A helical leucine sits at the centre of this site on the target, a bacteriocin immunity protein from Lactobacillaceae, and all three complementarity-determining regions (CDRs) of the binder, a 117-residue nanobody, converge on it. All structures and effects on binding described here are computational predictions, not measurements.

Target sequence: MSTQSQITQTQVLDAISRAALMLERQDAAQSGLQLLLNEFRRSLLQTSGQAATTVLYHGKIKSYLLQHPSNYPDSVAALSSLLDHFVAAQ

Starting nanobody: QLQLVESGGGLVQAGGSMRLSCAASGFISDSAVGWHRQAPGKQRELVAKIYQTTAGYDDSVKGRFTISRDNTKNTVYLQMNSLKVEDTAVYYCAAKKFEGGDLVEYWGQGTQVTVSS

A model of the two together, with the target as the first chain:
């Protein structure tokens, strides 16, 4: 029996916004993540397949963060953790 | 279209205090709002930012500057205490928000802060 609450699309959209809006444009790694998060957010707003889209972008974000280290704001780790829990519950 | 107007700049002696205001033409509750500064011959740098209840500061101003927001007035403030000559710059207010699926950024025209020794 799972004790986790179901993560909603609204929670995912809010976490994306919190991360993307606090990224530093002057940092090349953070600028690239901002573009990826913009894509993620846009895709979620245009799709009926929100769960599949979230799983896809979870993988893209994890790969990006591994390949582009930076001093990211805490909201990026919060988003990554939220997406980890989302995927685990699928 | 969101418009931002900075005010409150001027001349102040080192050790003094000053409060900047950034008045927005519309709702800013869904925006991340930041104060940036640019000294002559230097790159513009982020000083402080706020989104919802979370604030962040550049290390050079921590403990001296406080960013705050009054959503009922659509205004963001920068309280600057213990001012130093090196804080002399043009200070800009910027807001970032999503409009649909697009990230949009709005900037004010800036206000001069001059700290004399």
């Amino acid at each position: 029996m799972s004790t986790q609450s179901q993560i909603t699309q609204t929670q995912v959209l809010d976490a994306i916004s919190r991360a993307a809006l606090m990224l530093e444009r002057q940092d090349a790694a953070q600028s690239g993540l901002q573009l990826l998060l913009n894509e993620f957010r846009r895709s979620l707003l245009q799709t009926s397949g929100q769960a599949a889209t979230t799983v896809l972008y979870h993988g893209k974000i994890k790969s990006y963060l591994l390949q582009h280290p930076s001093n990211y704001p805490d909201s990026v780790a919060a988003l990554s953790s939220l997406l980890d829990h989302f995927v685990a519950a699928q | 279209q969101l418009q931002l107007v900075e005010s409150g700049g001027g001349l102040v002696q080192a050790g003094g205090s000053m409060r900047l205001s950034c008045a927005a033409s519309g709702f800013i509750s869904d925006s991340a709002v930041g104060w940036h500064r640019q000294a002559p011959g230097k790159q513009r740098e982020l000083v402080a930012k706020i989104y919802q209840t979370t604030a962040g500061y550049d290390d050079s101003v921590k403990g001296r500057f406080t960013i705050s927001r009054d959503n009922t007035k659509n205004t963001v403030y920068l309280q600057m205490n213990s001012l130093k000559v090196e804080d002399t710059a043009v200070y800009y207010c910027a807001a970032k928000k999503f409009e649909g699926g697009d990230l949009v950024e709005y900037w004010g025209q800036g206000t001069q802060v001059t700290v004399s020794s």

Numbering is sequential along each chain and follows no antibody scheme. Changes are always in the nanobody, and target residues are marked as such. At the start, nanobody Ala32, Tyr51, Lys96 and Phe98 surround the leucine, target Leu21, while nanobody Lys49, Asp102 and Glu105 form salt bridges with target Glu24, Arg42 and Arg25, respectively. Each variant is built on and compared with the best design so far, called the current lead.

## Variant 1

Applied to the starting design, p.Ala32Leu/p.Tyr51Glu strongly disfavors predicted binding. Ala32 in CDR1 originally rests against target Leu21, and Tyr51 in CDR2 spans target Arg18, Leu21 and Met22. The variant cannot be placed reliably on the target. Crowding at position 32 or a charge beside the nonpolar patch could be responsible.

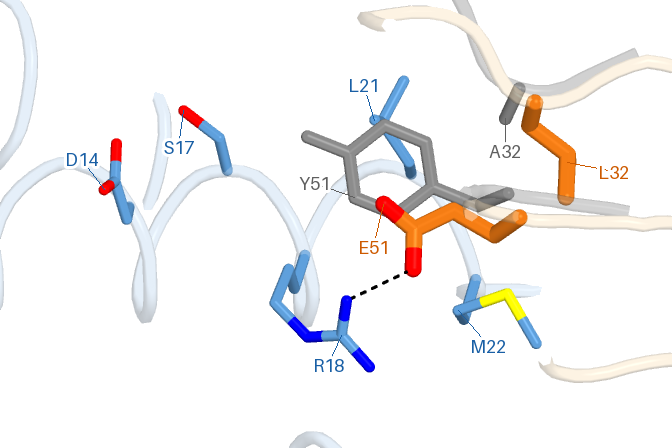
Close-up of p.Ala32Leu/p.Tyr51Glu, with old side chains in gray, new ones in orange and target residues, including Arg18, Leu21 and Met22, in blue. These views use one predicted model apiece and draw its polar contacts as dashes; the text goes by what most predictions agree on, which may be fewer bonds.

## Variant 2

Here p.Phe98Arg/p.Asp102Gly/p.Glu105Tyr sharply lowers modelled binding. These CDR3 changes remove a ring lying against target Ser17, Ala20, Leu21 and Arg41, along with the acids paired to target Arg42 and Arg25. No dependable complex emerges. A more positive loop may suit this arginine-rich surface poorly.

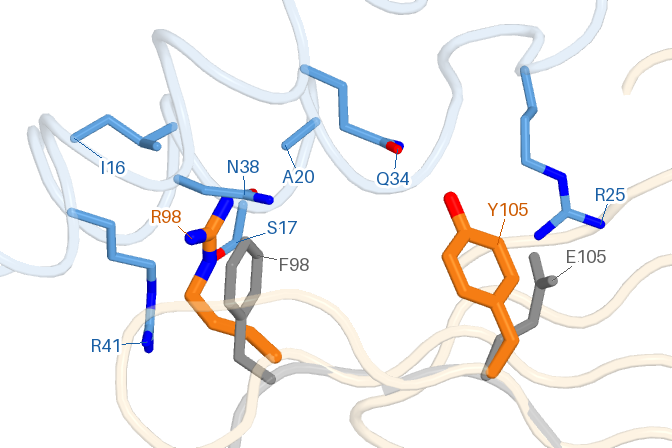
The changes p.Phe98Arg/p.Glu105Tyr, overlaid on the earlier design's pose, with target Ala20, Arg25 and Arg41.

## Variant 3

With p.Lys49Ala/p.Tyr51Arg, binding to the target drops steeply, per the model. Alanine cannot reproduce the salt bridge from Lys49 to target Glu24 or its hydrogen bond to the target Met22 backbone, and Arg51 would bring positive charge near target Arg18. Either could contribute, though the variant's placement is uncertain.

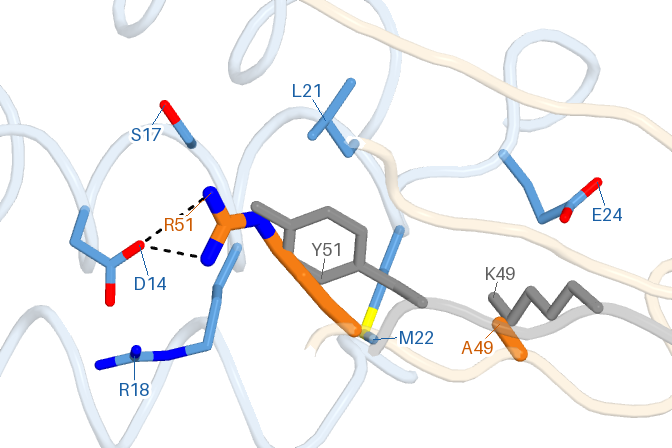
The changes p.Lys49Ala/p.Tyr51Arg with target Arg18, Leu21, Met22 and Glu24.

## Variant 4

According to the prediction, the p.Lys49Tyr/p.Asp102Trp variant binds the target worse than the current lead. Tyr49 lies against target Met22 and Trp102 against target Arg42, but both salt bridges disappear, as does the backbone hydrogen bond from Gly100 to target Arg41. Aromatic packing and a new bond from nanobody Thr54 to target Arg18 apparently do not compensate.

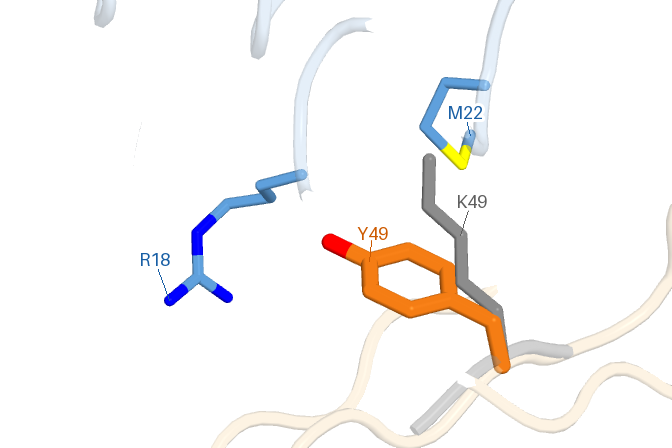
The change p.Lys49Tyr with target Arg18 and Met22, the old binder overlaid on the new pose.

## Variant 5

In the presence of p.Phe98Met/p.Gly100Phe, modelled binding appears greatly diminished. A flexible chain replaces the ring beside target Leu21, and a bulky residue replaces the glycine bonded to target Arg41. With no trustworthy structure, neither change can be singled out.

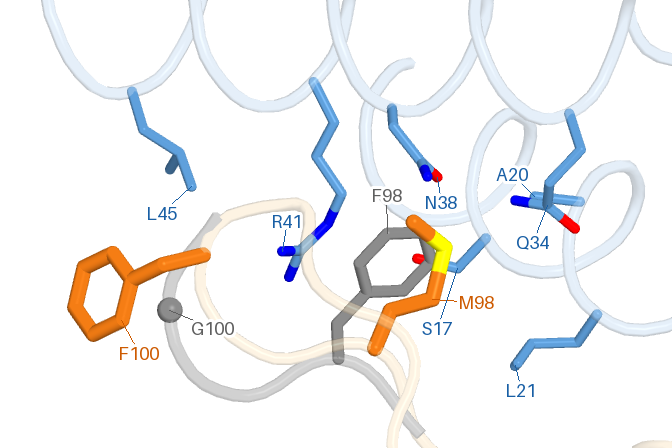
The changes p.Phe98Met/p.Gly100Phe with target Leu21, Arg41 and Leu45.

## Variant 6

Applied to the current lead, p.Phe98Leu/p.Glu105Asp is predicted to disfavor binding heavily. Both changes preserve chemical class, yet the nanobody finds no settled position. Leucine may fill the space beside target Leu21 less well than a flat ring, or the shorter acid may fail to reach target Arg25.

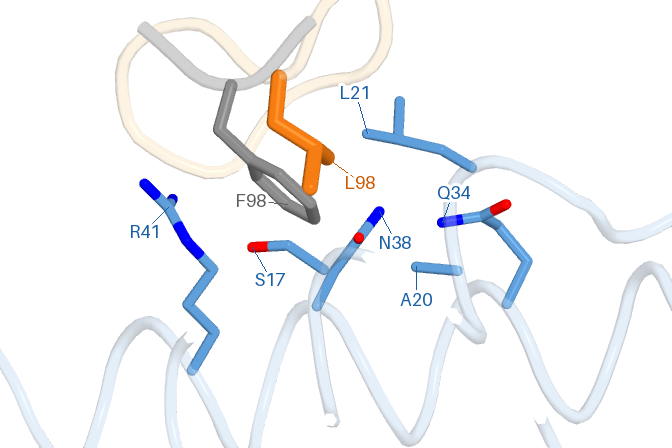
The change p.Phe98Leu with target Ser17, Ala20, Leu21 and Arg41.

## Variant 7

Here p.Gly100Asn keeps predicted binding about steady. The backbone bond to target Arg41 is lost and Asn100 only grazes target Arg42, while contacts appear elsewhere, including nanobody Leu103 against target Leu21. That bond therefore seems dispensable, but the change is not carried forward.

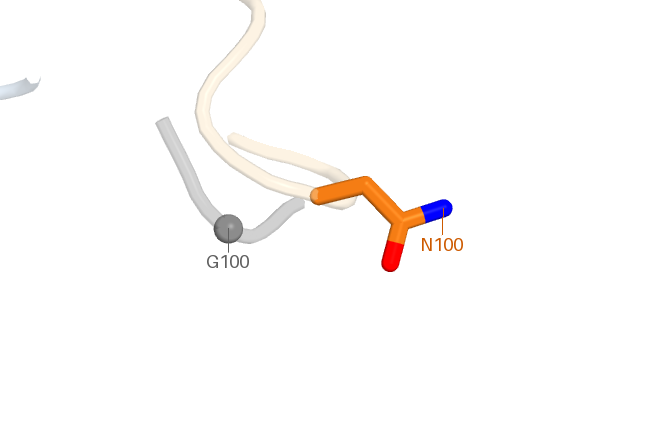
The change p.Gly100Asn, with no target residue near enough to be drawn.

## Variant 8

With p.Gly56Lys/p.Lys97Arg, computed binding rises, and both changes enter the current lead. Gly56 in CDR2 has no stable contact, whereas Lys56 lies along target Met22, hydrogen-bonds to its backbone and forms a salt bridge with target Glu24. Nanobody Lys49 shifts its bonding from the backbone of target Met22 to that of target Leu21 and Leu23. Position 97 only skims target Leu21 either way, so Lys56 is the likelier contributor, though it is not tested alone.

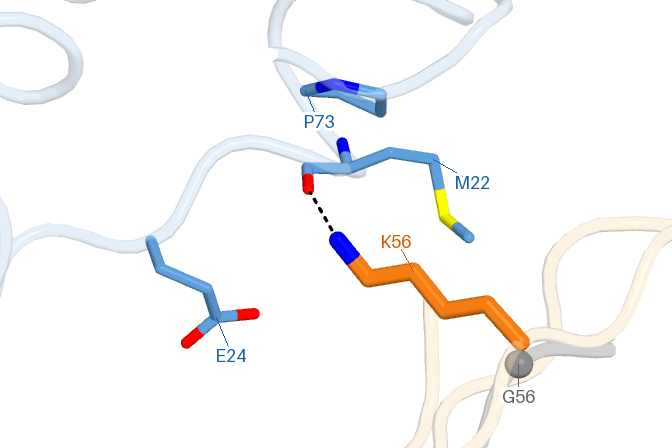
The change p.Gly56Lys with target Met22, Glu24 and Pro73.

## Variant 9

According to the prediction, the p.Ala32Ser/p.Phe98Leu/p.Gly101Ile variant binds far worse than the current lead. Two neighbours of target Leu21 change together with a glycine at the fringe of target Arg41 and Arg42, and no credible complex results. Loss of the Phe98 ring is again a plausible but unisolated cause.

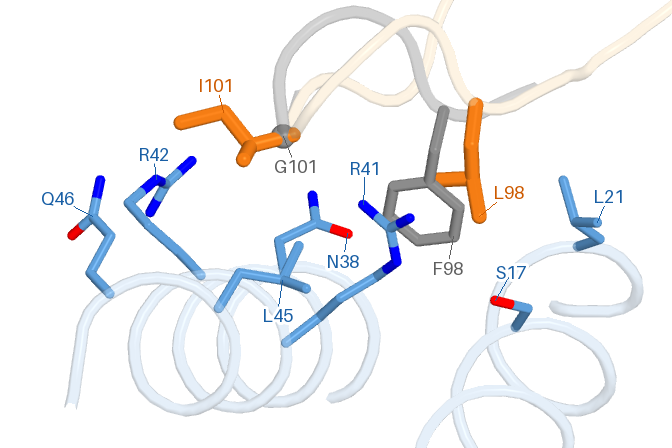
The changes p.Phe98Leu/p.Gly101Ile with target Leu21, Arg41, Arg42 and Leu45.

## Variant 10

In the presence of p.Lys96Leu, predicted binding appears enhanced, and the change is kept. Lys96 in CDR3 touches target Leu21 and hydrogen-bonds to target Gln34 and the target Leu23 backbone. Leu96 retains only the nonpolar contact, while nanobody Phe98 and Leu103 now meet target Asn38. The lysine's bonds may not repay the cost of partly burying its charge.

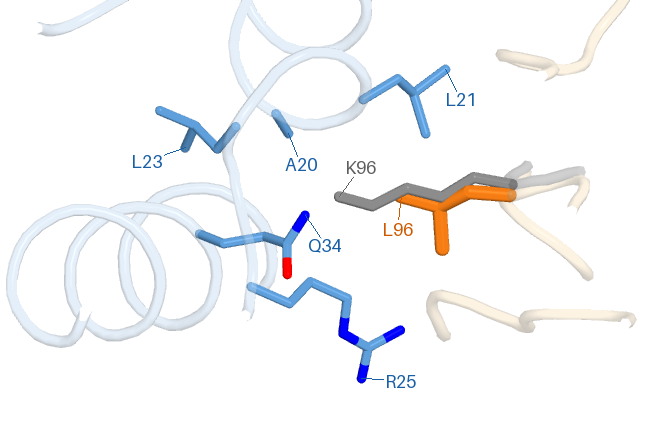
The change p.Lys96Leu with target Leu21, Leu23, Arg25 and Gln34.

## Variant 11

Applied to the current lead, p.Ala32Phe strongly disfavors computed binding. The alanine methyl group already reaches target Leu21, and with phenylalanine the nanobody cannot be positioned with confidence. This single change suggests that there is no room for a ring.

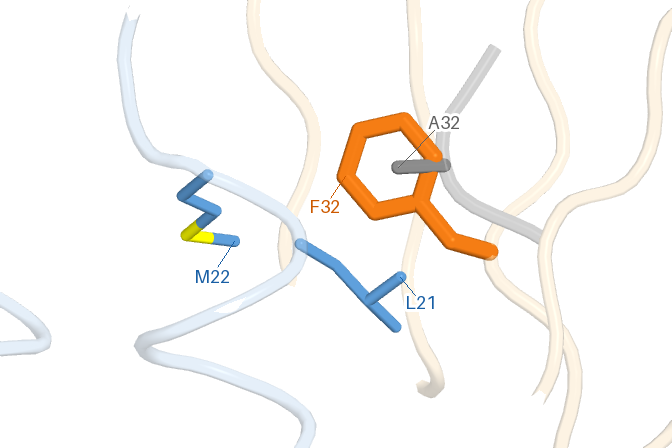
The change p.Ala32Phe with target Leu21 and Met22.

## Variant 12

Here p.Ala32Val/p.Lys56Val greatly lowers predicted binding. Val32 adds contact with target Met22 to that with target Leu21, but Val56 scarcely reaches target Met22 and Glu24, forfeiting the lysine's hydrogen bond and salt bridge. Those losses are a likely cause, although extra bulk at position 32 may also matter.

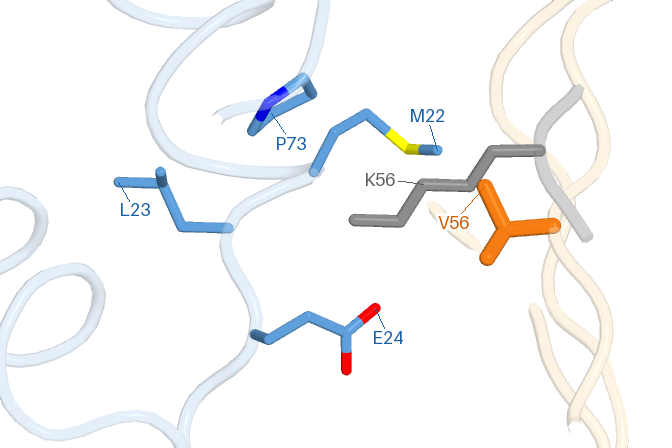
The change p.Lys56Val with target Met22, Leu23 and Glu24.

## Variant 13

With p.Lys56Trp/p.Leu96Tyr, binding drops sharply, per the model. Trp56 merely brushes target Met22 and offers target Glu24 no charge, while Tyr96 makes only glancing contact with target Leu21 and Arg25. Both larger side chains engage the target less closely than those they replace.

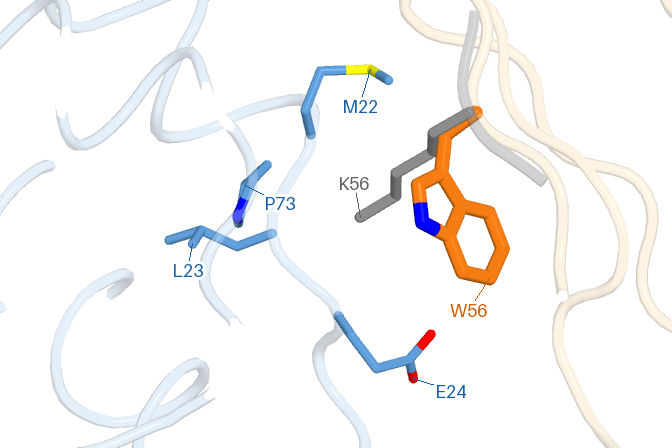
The change p.Lys56Trp with target Met22, Leu23 and Glu24.

## Variant 14

According to the prediction, the p.Ala32Phe/p.Gly100Asn/p.Val104Pro variant binds much worse than the current lead. Its placement is unreliable, as with Phe32 alone, so crowding at target Leu21 could suffice as an explanation. Asn100 is neutral in an earlier background, and Val104 has no lasting target contact, though proline might distort CDR3.

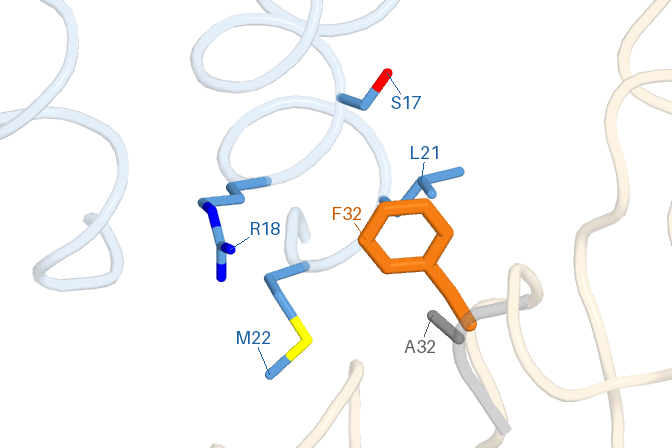
The change p.Ala32Phe, overlaid on the earlier design's pose, with target Arg18, Leu21 and Met22.

## Variant 15

In the presence of p.Lys49Val/p.Gly100Gln, computed binding appears severely diminished. Val49 still touches target Met22 but cannot donate the lysine's hydrogen bonds to the backbone of target Leu21 and Leu23. Nanobody positions 100 and 101 also lose their backbone bonds to target Arg41 and Arg42. The earlier tolerance of Asn100 points tentatively to Lys49 as the costlier loss.

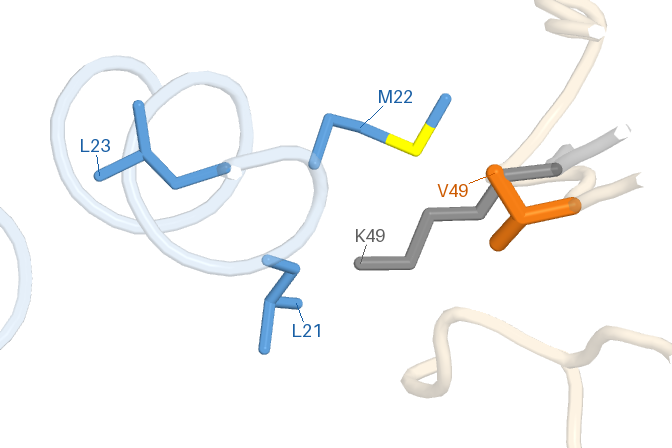
The change p.Lys49Val with target Leu21, Met22 and Leu23.

## Variant 16

Applied to the current lead, p.Gln52Glu/p.Gly101Leu/p.Glu105Gln favors predicted binding, and all three changes are retained. Glu52 turns a hydrogen bond with target Arg18 into a salt bridge. Leu101 keeps the backbone bond to target Arg42 and lays its side chain across target Arg42, Leu45 and Gln46. Gln105 gives up the salt bridge to target Arg25. The gains seem to outweigh any loss, but individual shares are unknown.

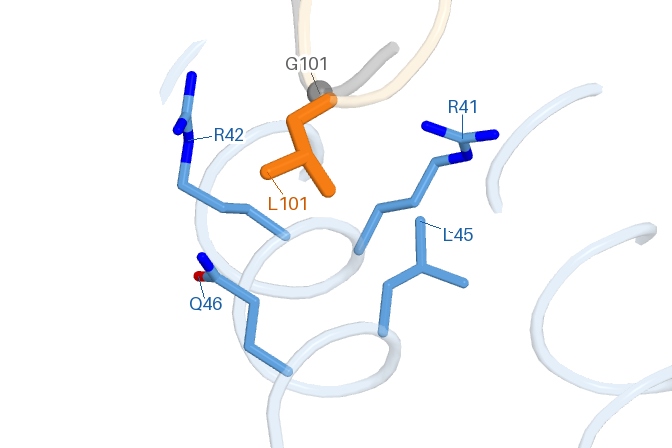
The change p.Gly101Leu with target Arg41, Arg42, Leu45 and Gln46.

## Variant 17

Here p.Ala32Leu/p.Tyr51Phe/p.Gly100Arg lowers modelled binding by a wide margin. Leu32 reaches target Met22 as well as Leu21, Phe51 loses target Ser17, and Arg100 preserves the backbone bond to target Arg41. Nanobody Lys49 loses its contacts with target Leu21 and Met22, perhaps displaced by Leu32, although the missing hydroxyl or added charge could also contribute.

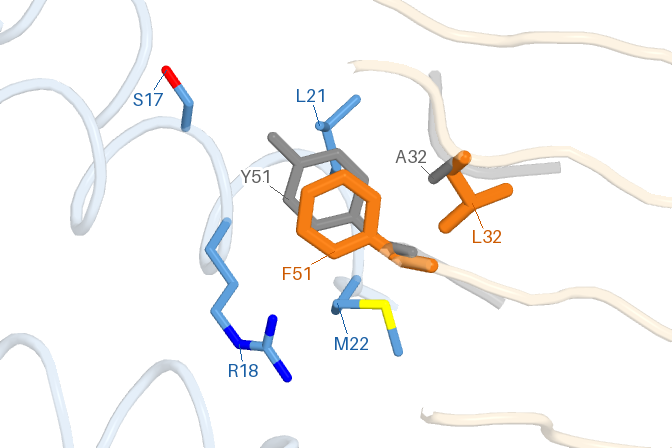
The changes p.Ala32Leu/p.Tyr51Phe with target Ser17, Arg18, Leu21 and Met22.

## Variant 18

With p.Ile50Val/p.Glu52Leu/p.Asp102Glu, binding holds roughly steady, per the model, and the current lead stands. Position 50 stays marginal to target Met22, Leu52 rests against target Arg18, and Glu102 hardly meets target Asn38 and Arg42. Both salt bridges are lost, so the contacts do not fully explain the neutral result.

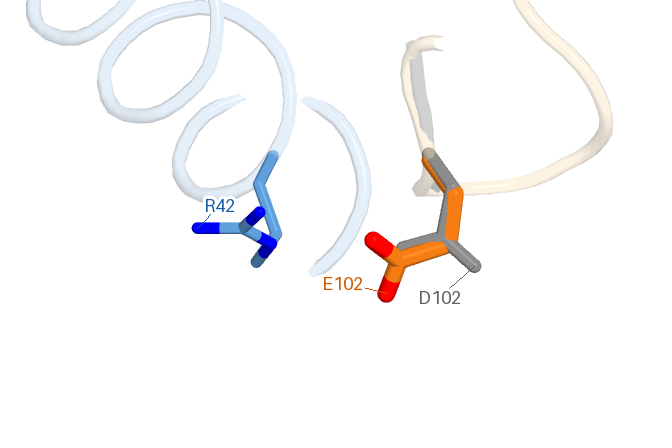
The change p.Asp102Glu with target Arg42.

## Variant 19

According to the prediction, the p.Tyr51Pro variant binds far worse than the current lead. Tyr51 covers target Ser17, Arg18, Leu21 and Met22, whereas Pro51 reaches only the last. Nanobody Glu52 also loses its salt bridge to target Arg18, and Lys56 its hydrogen bond to target Met22, suggesting that proline both removes a broad contact surface and reshapes CDR2.

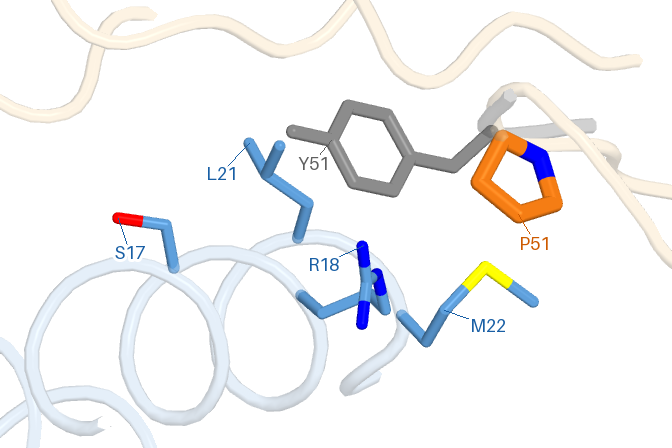
The change p.Tyr51Pro with target Ser17, Arg18, Leu21 and Met22.

## Final design and site preferences

The best design carries p.Gln52Glu/p.Gly56Lys/p.Lys96Leu/p.Lys97Arg/p.Gly101Leu/p.Glu105Gln. It is predicted to bind far better than the start, with a confidently modelled interface.

Final nanobody: QLQLVESGGGLVQAGGSMRLSCAASGFISDSAVGWHRQAPGKQRELVAKIYETTAKYDDSVKGRFTISRDNTKNTVYLQMNSLKVEDTAVYYCAALRFEGLDLVQYWGQGTQVTVSS

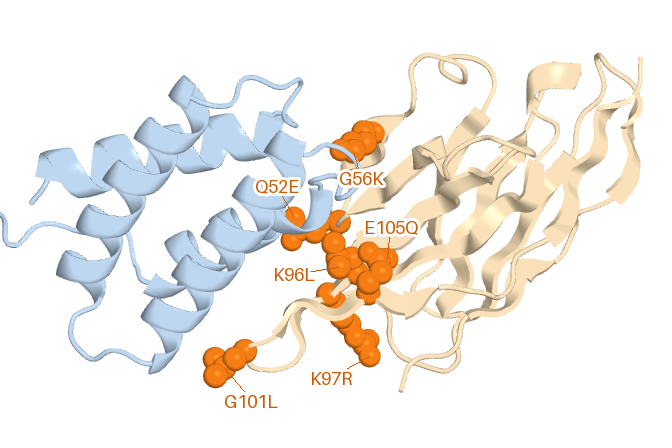
The final complex, with the target in pale blue, the binder in pale orange and side chains that differ from the start as orange spheres.

The predictions favor a close, largely nonpolar enclosure of target Leu21, built from a small alanine at nanobody position 32, aromatic rings at 51 and 98, and leucine at 96. Single changes support this at 32, 51 and 96, whereas Phe98 is replaced only in combinations. Beside this core, the favored residues at 49 and 56 are lysines, long enough to reach target Glu24 and the backbone from target Leu21 to Leu23.

The rim is more permissive. The best design sets nanobody Leu101 against target Leu45 and pairs acids at 52 and 102 with target Arg18 and Arg42, but those salt bridges, like the one from position 105, can be traded away in some combinations. The predictions argue against bulk at 32, proline or charge at 51, loss of the ring at 98, and replacement of either lysine at 49 or 56 with a nonpolar or aromatic side chain.